A tyrosine on a helix of the target, a DUF768 domain-containing protein from the Rhizobium/Agrobacterium group, hydrogen-bonds to the backbone of our nanobody's CDR3. Around it lie an acidic patch, a histidine and loops bearing hydrophobic side chains.

The target sequence is: MSTDLTRIRNAGWTLWDPIGLKDGAQPPEEAVDEYDSYLLQVIDMLRHGEPVEMAIDFLMEIESEHMALGPQPDARDRATETVEALQELA

The starting nanobody is: EVQLVESGGGLVQPGRSLTLSCAASGFTISDYIMGWYRQAPGKQRELVAAIAYGGTKYADSVKGRFTISRDNAKNSIYLQMNSLRPEDTALYYCAAGHLRIGDGGAYWGQGTQVTVSS

Structure prediction before any mutation:
């Protein structure tokens, strides 16, 4: 696993963390890659010059609608912090 | 055909317990974020509890009183509701959210009514 993939994965678990697993447990071994596809899509959006706000909105939509978690009070803050971390890798 | 069927709702007195069940068909629940939601009259639907990967998430208003669990062999999730309060009165929905990139939106059940009243 590349150093960039490790950093992407850590952003997902420590910054985005839509299910809140870090608060109750360490990430399970079988789940460490579960967010990879979403985070790699954010990287791809940023590399193709999409506005940062669209990447933030993408993570919020995934969390709220696709994952069926609904609106969360801190969702935009978490998504913003995640996208900012991923910009360093784009 | 995807279906989520809730059961176990009813009328109970404050301080009592109920267990809700949600049986899923047409998909394997271990591939999804499974959750319980509730909607009281005149209010927005809110997340009550969710489960994935052995991790759980709870609304602050139910922490310590409600427990979500999953039985993959029965393709079902449960919500154990203890120390029920009148403000827990709502229509409770089961939902399956996508964990990985997949087709379409989330799946929703029809709901089961929980009424907490003396």
């Amino acid at each position: 696993m590349s150093t960039d993939l490790t950093r992407i994965r850590n952003a997902g678990w420590t910054l985005w963390d839509p299910i809140g697993l870090k608060d109750g447990a360490q990430p399970p071994e079988e789940a460490v890659d579960e967010y990879d596809s979403y985070l790699l899509q954010v990287i791809d959006m940023l590399r193709h010059g999409e506005p940062v706000e669209m990447a933030i909105d993408f993570l919020m939509e995934i969390e709220s609608e696709h994952m069926a978690l609904g609106p969360q009070p801190d969702a935009r803050d978490r998504a913003t912090e995640t996208v900012e971390a991923l910009q360093e890798l784009a | 055909e995807v279906q989520l069927v809730e059961s176990g709702g009813g009328l109970v007195q404050p301080g009592r317990s109920l267990t809700l069940s949600c049986a899923a068909s047409g998909f394997t629940i271990s591939d999804y974020i499974m959750g319980w939601y509730r909607q009281a009259p005149g209010k927005q639907r809110e997340l009550v509890a969710a489960i994935a990967y052995g991790g759980t998430k709870y609304a602050d208003s139910v922490k310590g009183r409600f427990t979500i669990s999953r039985d993959n062999a029965k393709n079902s999730i449960y919500l154990q509701m203890n120390s029920l309060r009148p403000e827990d009165t709502a229509l409770y929905y089961c939902a399956a959210g996508h964990l990985r990139i997949g087709d379409g939106g989330a799946y929703w059940g029809q709901g089961t009514q929980v009424t907490v009243s003396s």

All structures and outcomes here are computed, and none has been checked by experiment. Numbering runs sequentially along each chain and follows no antibody scheme.

That tyrosine is Tyr38, and its binder partners are Leu99, Arg100 and Ile101. Beside them, binder His98 pairs backbone to backbone with target His66, while CDR1, CDR2 and the framework reach the target's loops. Each variant is compared with the parent sequence, meaning the best design so far.

The predicted outcome for R100P, set against the parent sequence, is a loss. The CDR3 arginine forms salt bridges with target Asp33 and Glu34, and its backbone bonds to Tyr38 and His66. With proline there is no reliable pose to inspect, though its rigid ring and missing amide hydrogen plausibly disturb a loop that binds through its backbone.

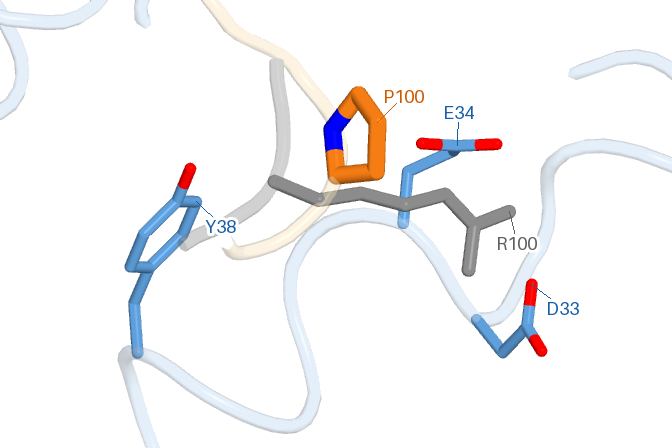
R100P, with the old side chain in gray, the new one in orange and target Asp33, Glu34 and Tyr38 in blue. Each close-up shows one of several predicted models, with close polar atoms joined by dashes; only those that persist from model to model count as bonds in the text.

I33F leaves the binder's modelled hold on the target looser. In CDR1, Ile33 rests against target Ile19 and Met67. The phenylalanine variant cannot be placed with confidence, so I can only suspect that the ring is too bulky there.

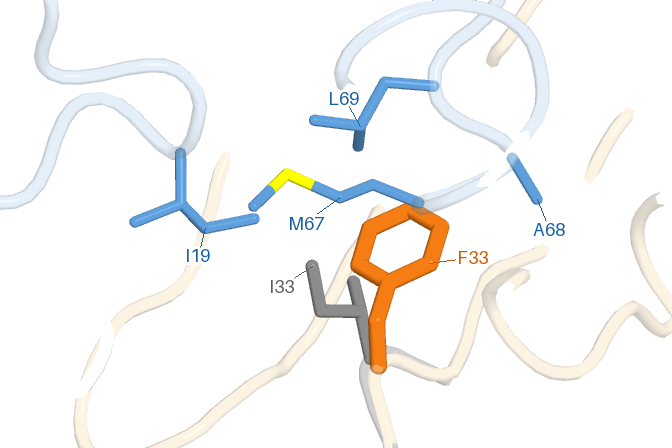
I33F laid onto the earlier design's pose, with target Ile19, Met67, Ala68 and Leu69.

When I33V is introduced, predicted binding holds steady. Valine trades target Ile19 and Met67 for Leu69, and binder Tyr53 picks up Ile19. One hydrophobic contact seems to stand in for another, and the parent sequence keeps its isoleucine.

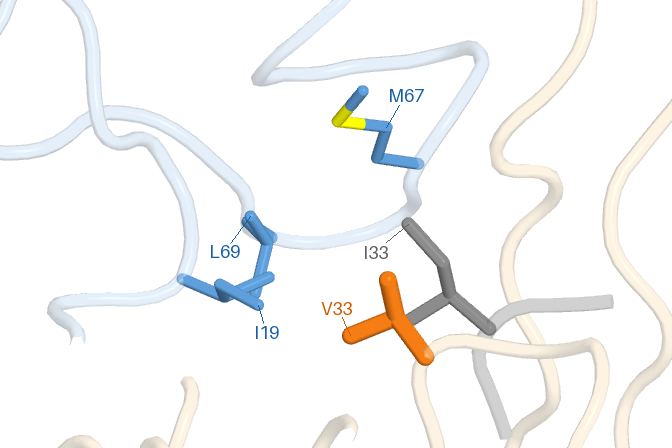
I33V beside target Ile19, Met67 and Leu69.

After R100K, the nanobody is expected to bind much as before. Lysine retains the backbone bonds to target Tyr38 and His66 but lacks the salt bridges, while binder Gly104 gains a backbone bond to His66. The salt bridges thus look dispensable, at least with a long, positive side chain in place. Arginine stays.

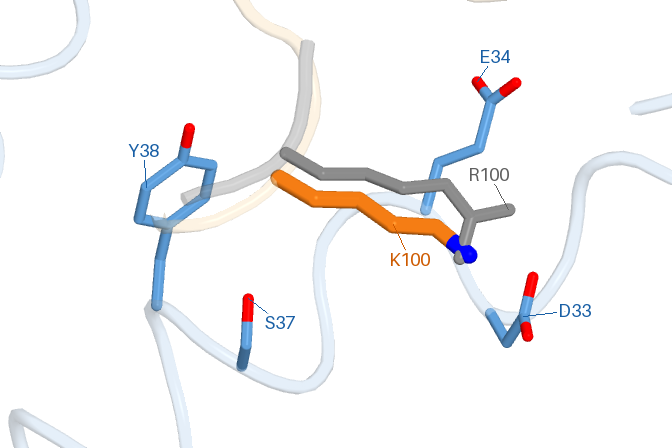
R100K with target Asp33, Glu34, Ser37 and Tyr38.

For I101R, the computed outcome is a large gain. The isoleucine in CDR3 lies against target Ser37 and Tyr38. Arginine preserves that packing and the backbone bond to Tyr38, then adds hydrogen bonds to Gln41 and to both the side chain and backbone of Ser37. Its aliphatic stem apparently does the isoleucine's job while its tip satisfies the polar face of the helix. This variant becomes the parent sequence.

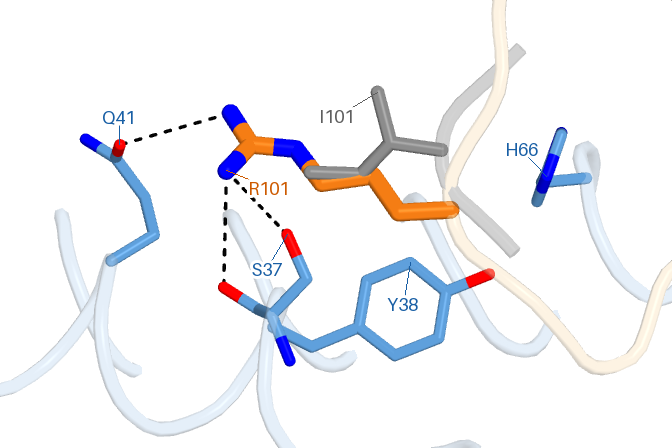
I101R with target Ser37, Tyr38, Gln41 and His66.

H98G leaves the predicted grip as it was. Glycine gives up the packing against target His66 but maintains the backbone pairing, which suggests that the binder's imidazole adds little. The mutation is not carried forward.

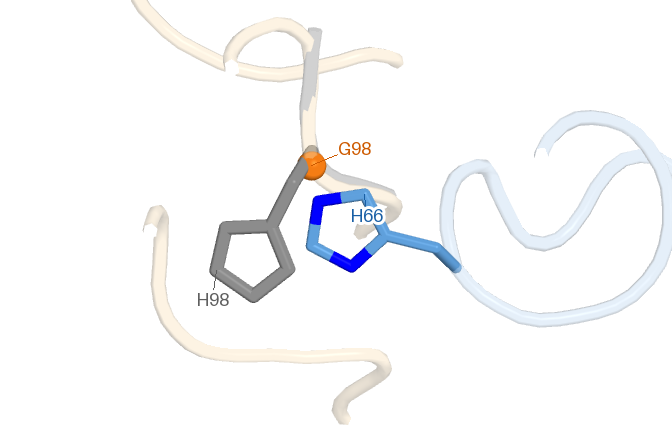
H98G next to target His66.

With Y53T in the parent sequence, modelled binding declines. This CDR2 tyrosine spans target Trp13, Ile19, Pro28 and Ala31 and hydrogen-bonds to Glu34. Threonine reaches only Glu30 and Ala31, and binder Arg100 also loses its salt bridge to Glu34. A short side chain probably cannot cover this much surface.

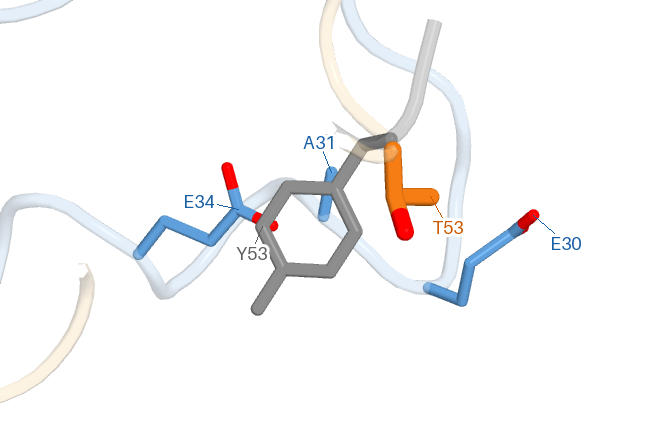
Y53T, with the old binder laid onto the new pose, near target Glu30, Ala31 and Glu34.

After H98T, the binder is predicted to bind far more loosely. Threonine keeps both the packing and the backbone bond with target His66, but binder Arg100 loses its backbone bonds to target Tyr38 and His66 and finds the backbone of Glu30. Since glycine is tolerated, I infer that the threonine side chain displaces the neighbouring stretch of loop.

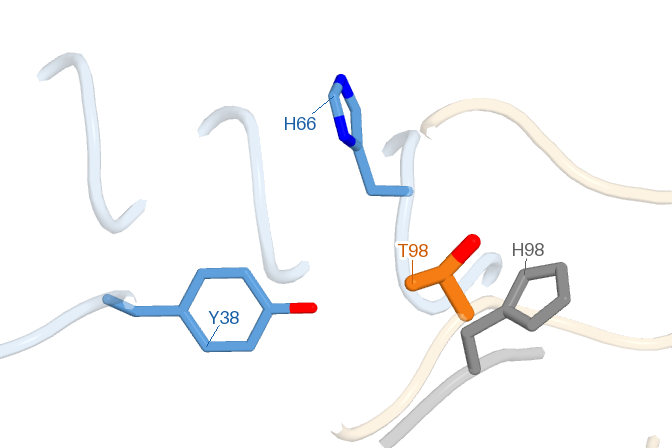
H98T with target Tyr38 and His66.

The modelled result of R100V is a heavy loss. No dependable pose emerges to compare with the arginine's salt bridges and backbone bonds. Valine is short, branched and uncharged, so it may lack what lets both arginine and lysine sit beside the target's acidic patch.

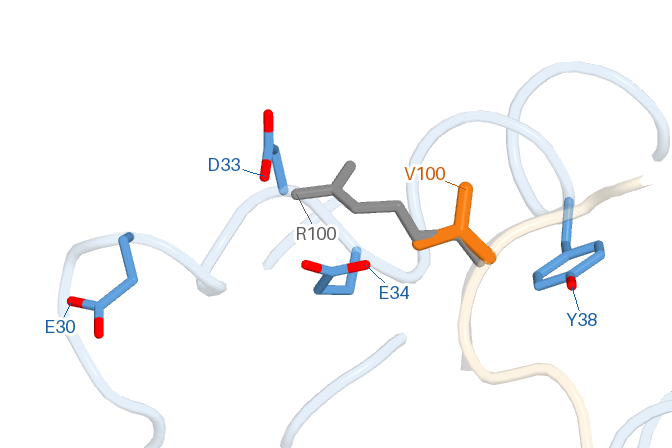
R100V with target Glu30, Asp33, Glu34 and Tyr38.

R101G leaves the computed hold much looser. The backbone bond to target Tyr38 survives, but the packing along Ser37, Tyr38 and Gln41 disappears, as do the hydrogen bonds to Ser37 and Gln41. Here the side chain itself appears to carry much of the interaction.

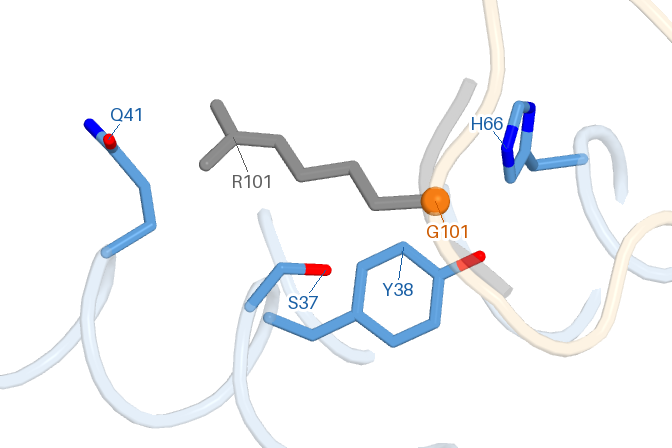
R101G with target Ser37, Tyr38, Gln41 and His66.

When R100Y is introduced, predicted binding falls sharply. The complex is too uncertain to show what replaces the arginine's contacts with target Asp33 and Glu34. Size alone seems no substitute for a flexible, positively charged chain.

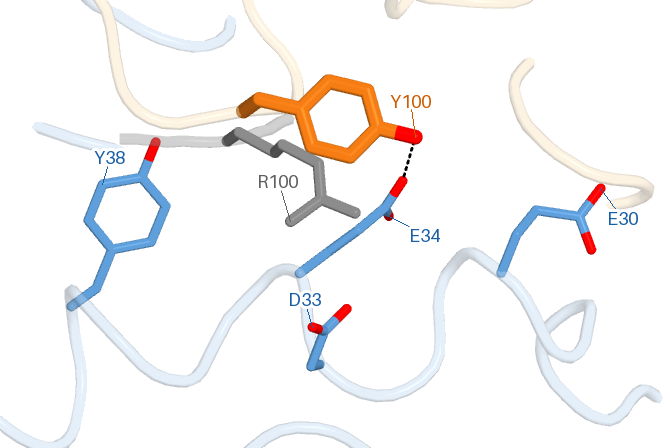
R100Y with target Glu30, Asp33, Glu34 and Tyr38.

After G104T, the binder is expected to bind more loosely. Glycine and threonine alike only graze target His66, so the contacts do not explain the result. CDR3 may need glycine's conformational freedom here.

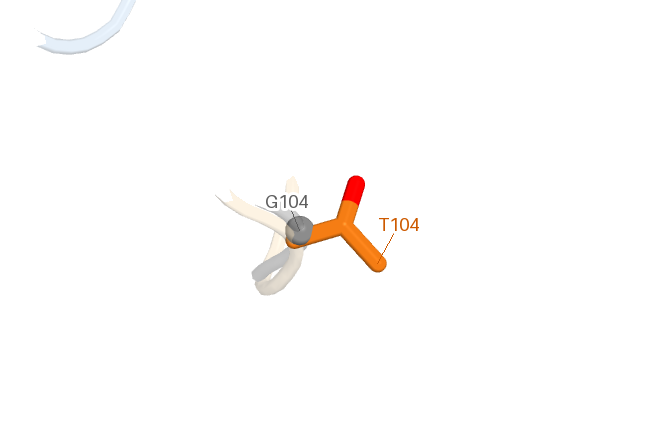
G104T, with no target residue close enough to be drawn.

A96M comes out as a predicted gain over the parent sequence. Alanine, at the base of CDR3, has no consistent contact with the target, and methionine merely brushes target Ala68. Binder Leu99 shifts from target Glu34 to Ile19, and binder Arg101 loses its hydrogen bond to Gln41. None of this clearly accounts for the benefit, which may come from better support of the loop. Met96 joins Arg101 in the parent sequence.

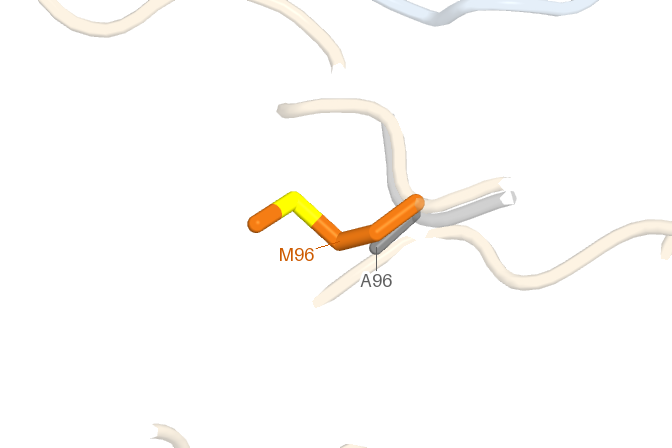
A96M, with no target residue near enough to appear.

H98Q leaves the modelled grip far looser. Glutamine retains the histidine's contacts with target His66, yet binder Leu99 slips off target Ile19 and Tyr35, and binder Arg100 exchanges its bond to His66 for one to the Glu30 backbone. Threonine produces that same exchange, so both side chains may push CDR3 out of position in a way glycine does not.

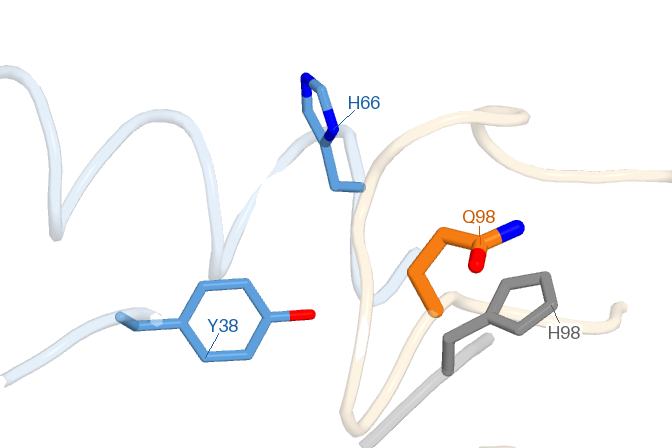
H98Q with target Tyr38 and His66.

When G55M goes into the parent sequence, computed binding improves. The CDR2 glycine scarcely reaches target Ile19, Gly20 and Leu21, whereas methionine settles against Trp13, Ile19, Leu21 and Pro28. Binder Ile33 and Ala52 cede Ile19, and Tyr53 cedes Pro28, but covering this hydrophobic patch with a flexible, nonpolar chain seems worth the trade. The mutation is kept.

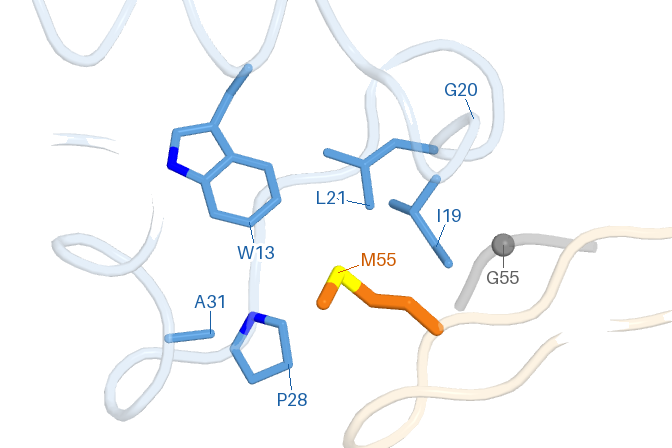
G55M among target Trp13, Ile19, Gly20, Leu21, Pro28 and Ala31.

After L99Q, the nanobody is predicted to bind much more weakly. Leucine in CDR3 lies against target Glu34 and Tyr35. Glutamine keeps Glu34 and the backbone bond to Tyr38 but loses Tyr35. Further along the binder's loop, Arg100 regains its backbone bond to target His66 but loses the one to Glu34, Arg101 loses its bond to Ser37, and Gly102 its bond to His66. A polar amide probably sits poorly where leucine helps seat the loop.

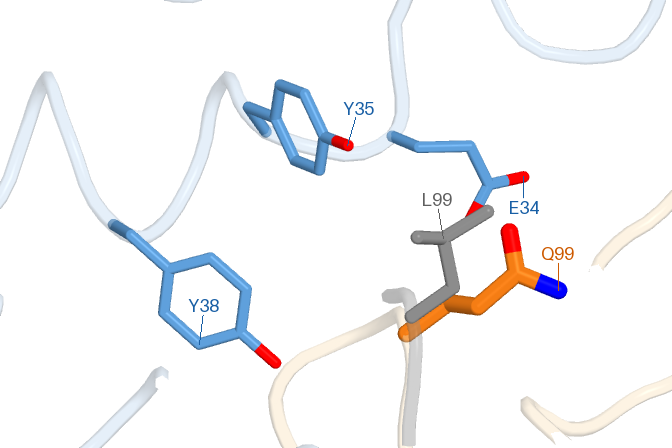
L99Q with target Glu34, Tyr35 and Tyr38.

The best design is therefore G55M/A96M/I101R, with a confidently modelled interface and far better predicted binding than the starting nanobody.

Its sequence is: EVQLVESGGGLVQPGRSLTLSCAASGFTISDYIMGWYRQAPGKQRELVAAIAYGMTKYADSVKGRFTISRDNAKNSIYLQMNSLRPEDTALYYCAMGHLRRGDGGAYWGQGTQVTVSS

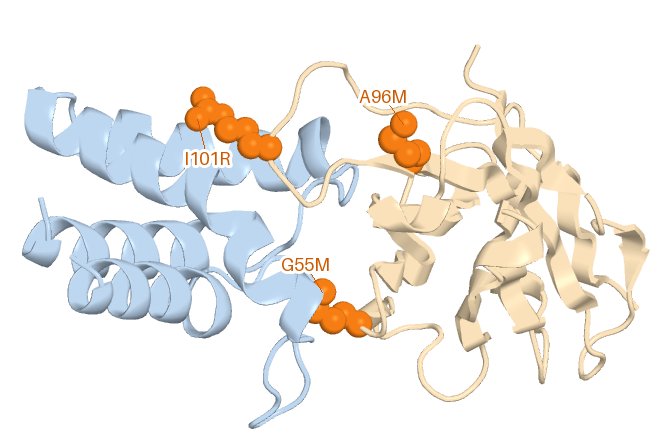
The whole final complex, with the target in pale blue, the binder in pale orange and the G55M/A96M/I101R side chains as orange spheres.

The predictions favor a binder whose CDR3 backbone hydrogen-bonds to target Tyr38 and His66, with side chains that keep it there. On the binder, that means leucine at 99 against target Tyr35, a long positive residue at 100 beside target Asp33 and Glu34, and arginine at 101 along target Ser37 and Gln41. Methionine at 96 helps, perhaps indirectly. In CDR2, they favor tyrosine at 53, reaching target Glu34, and methionine at 55, covering target Trp13, Ile19, Leu21 and Pro28. Isoleucine or valine at binder position 33 suits the surface around target Leu69, which the unmutated framework Tyr37 also engages.

The changes to avoid in the binder, by the same predictions, are proline, valine or tyrosine at 100, glutamine at 99, phenylalanine at 33, threonine at 53 or 104, and glycine at 101. Position 98 accepts histidine or glycine but fares badly with threonine or glutamine, even though both preserve its own contacts with the target.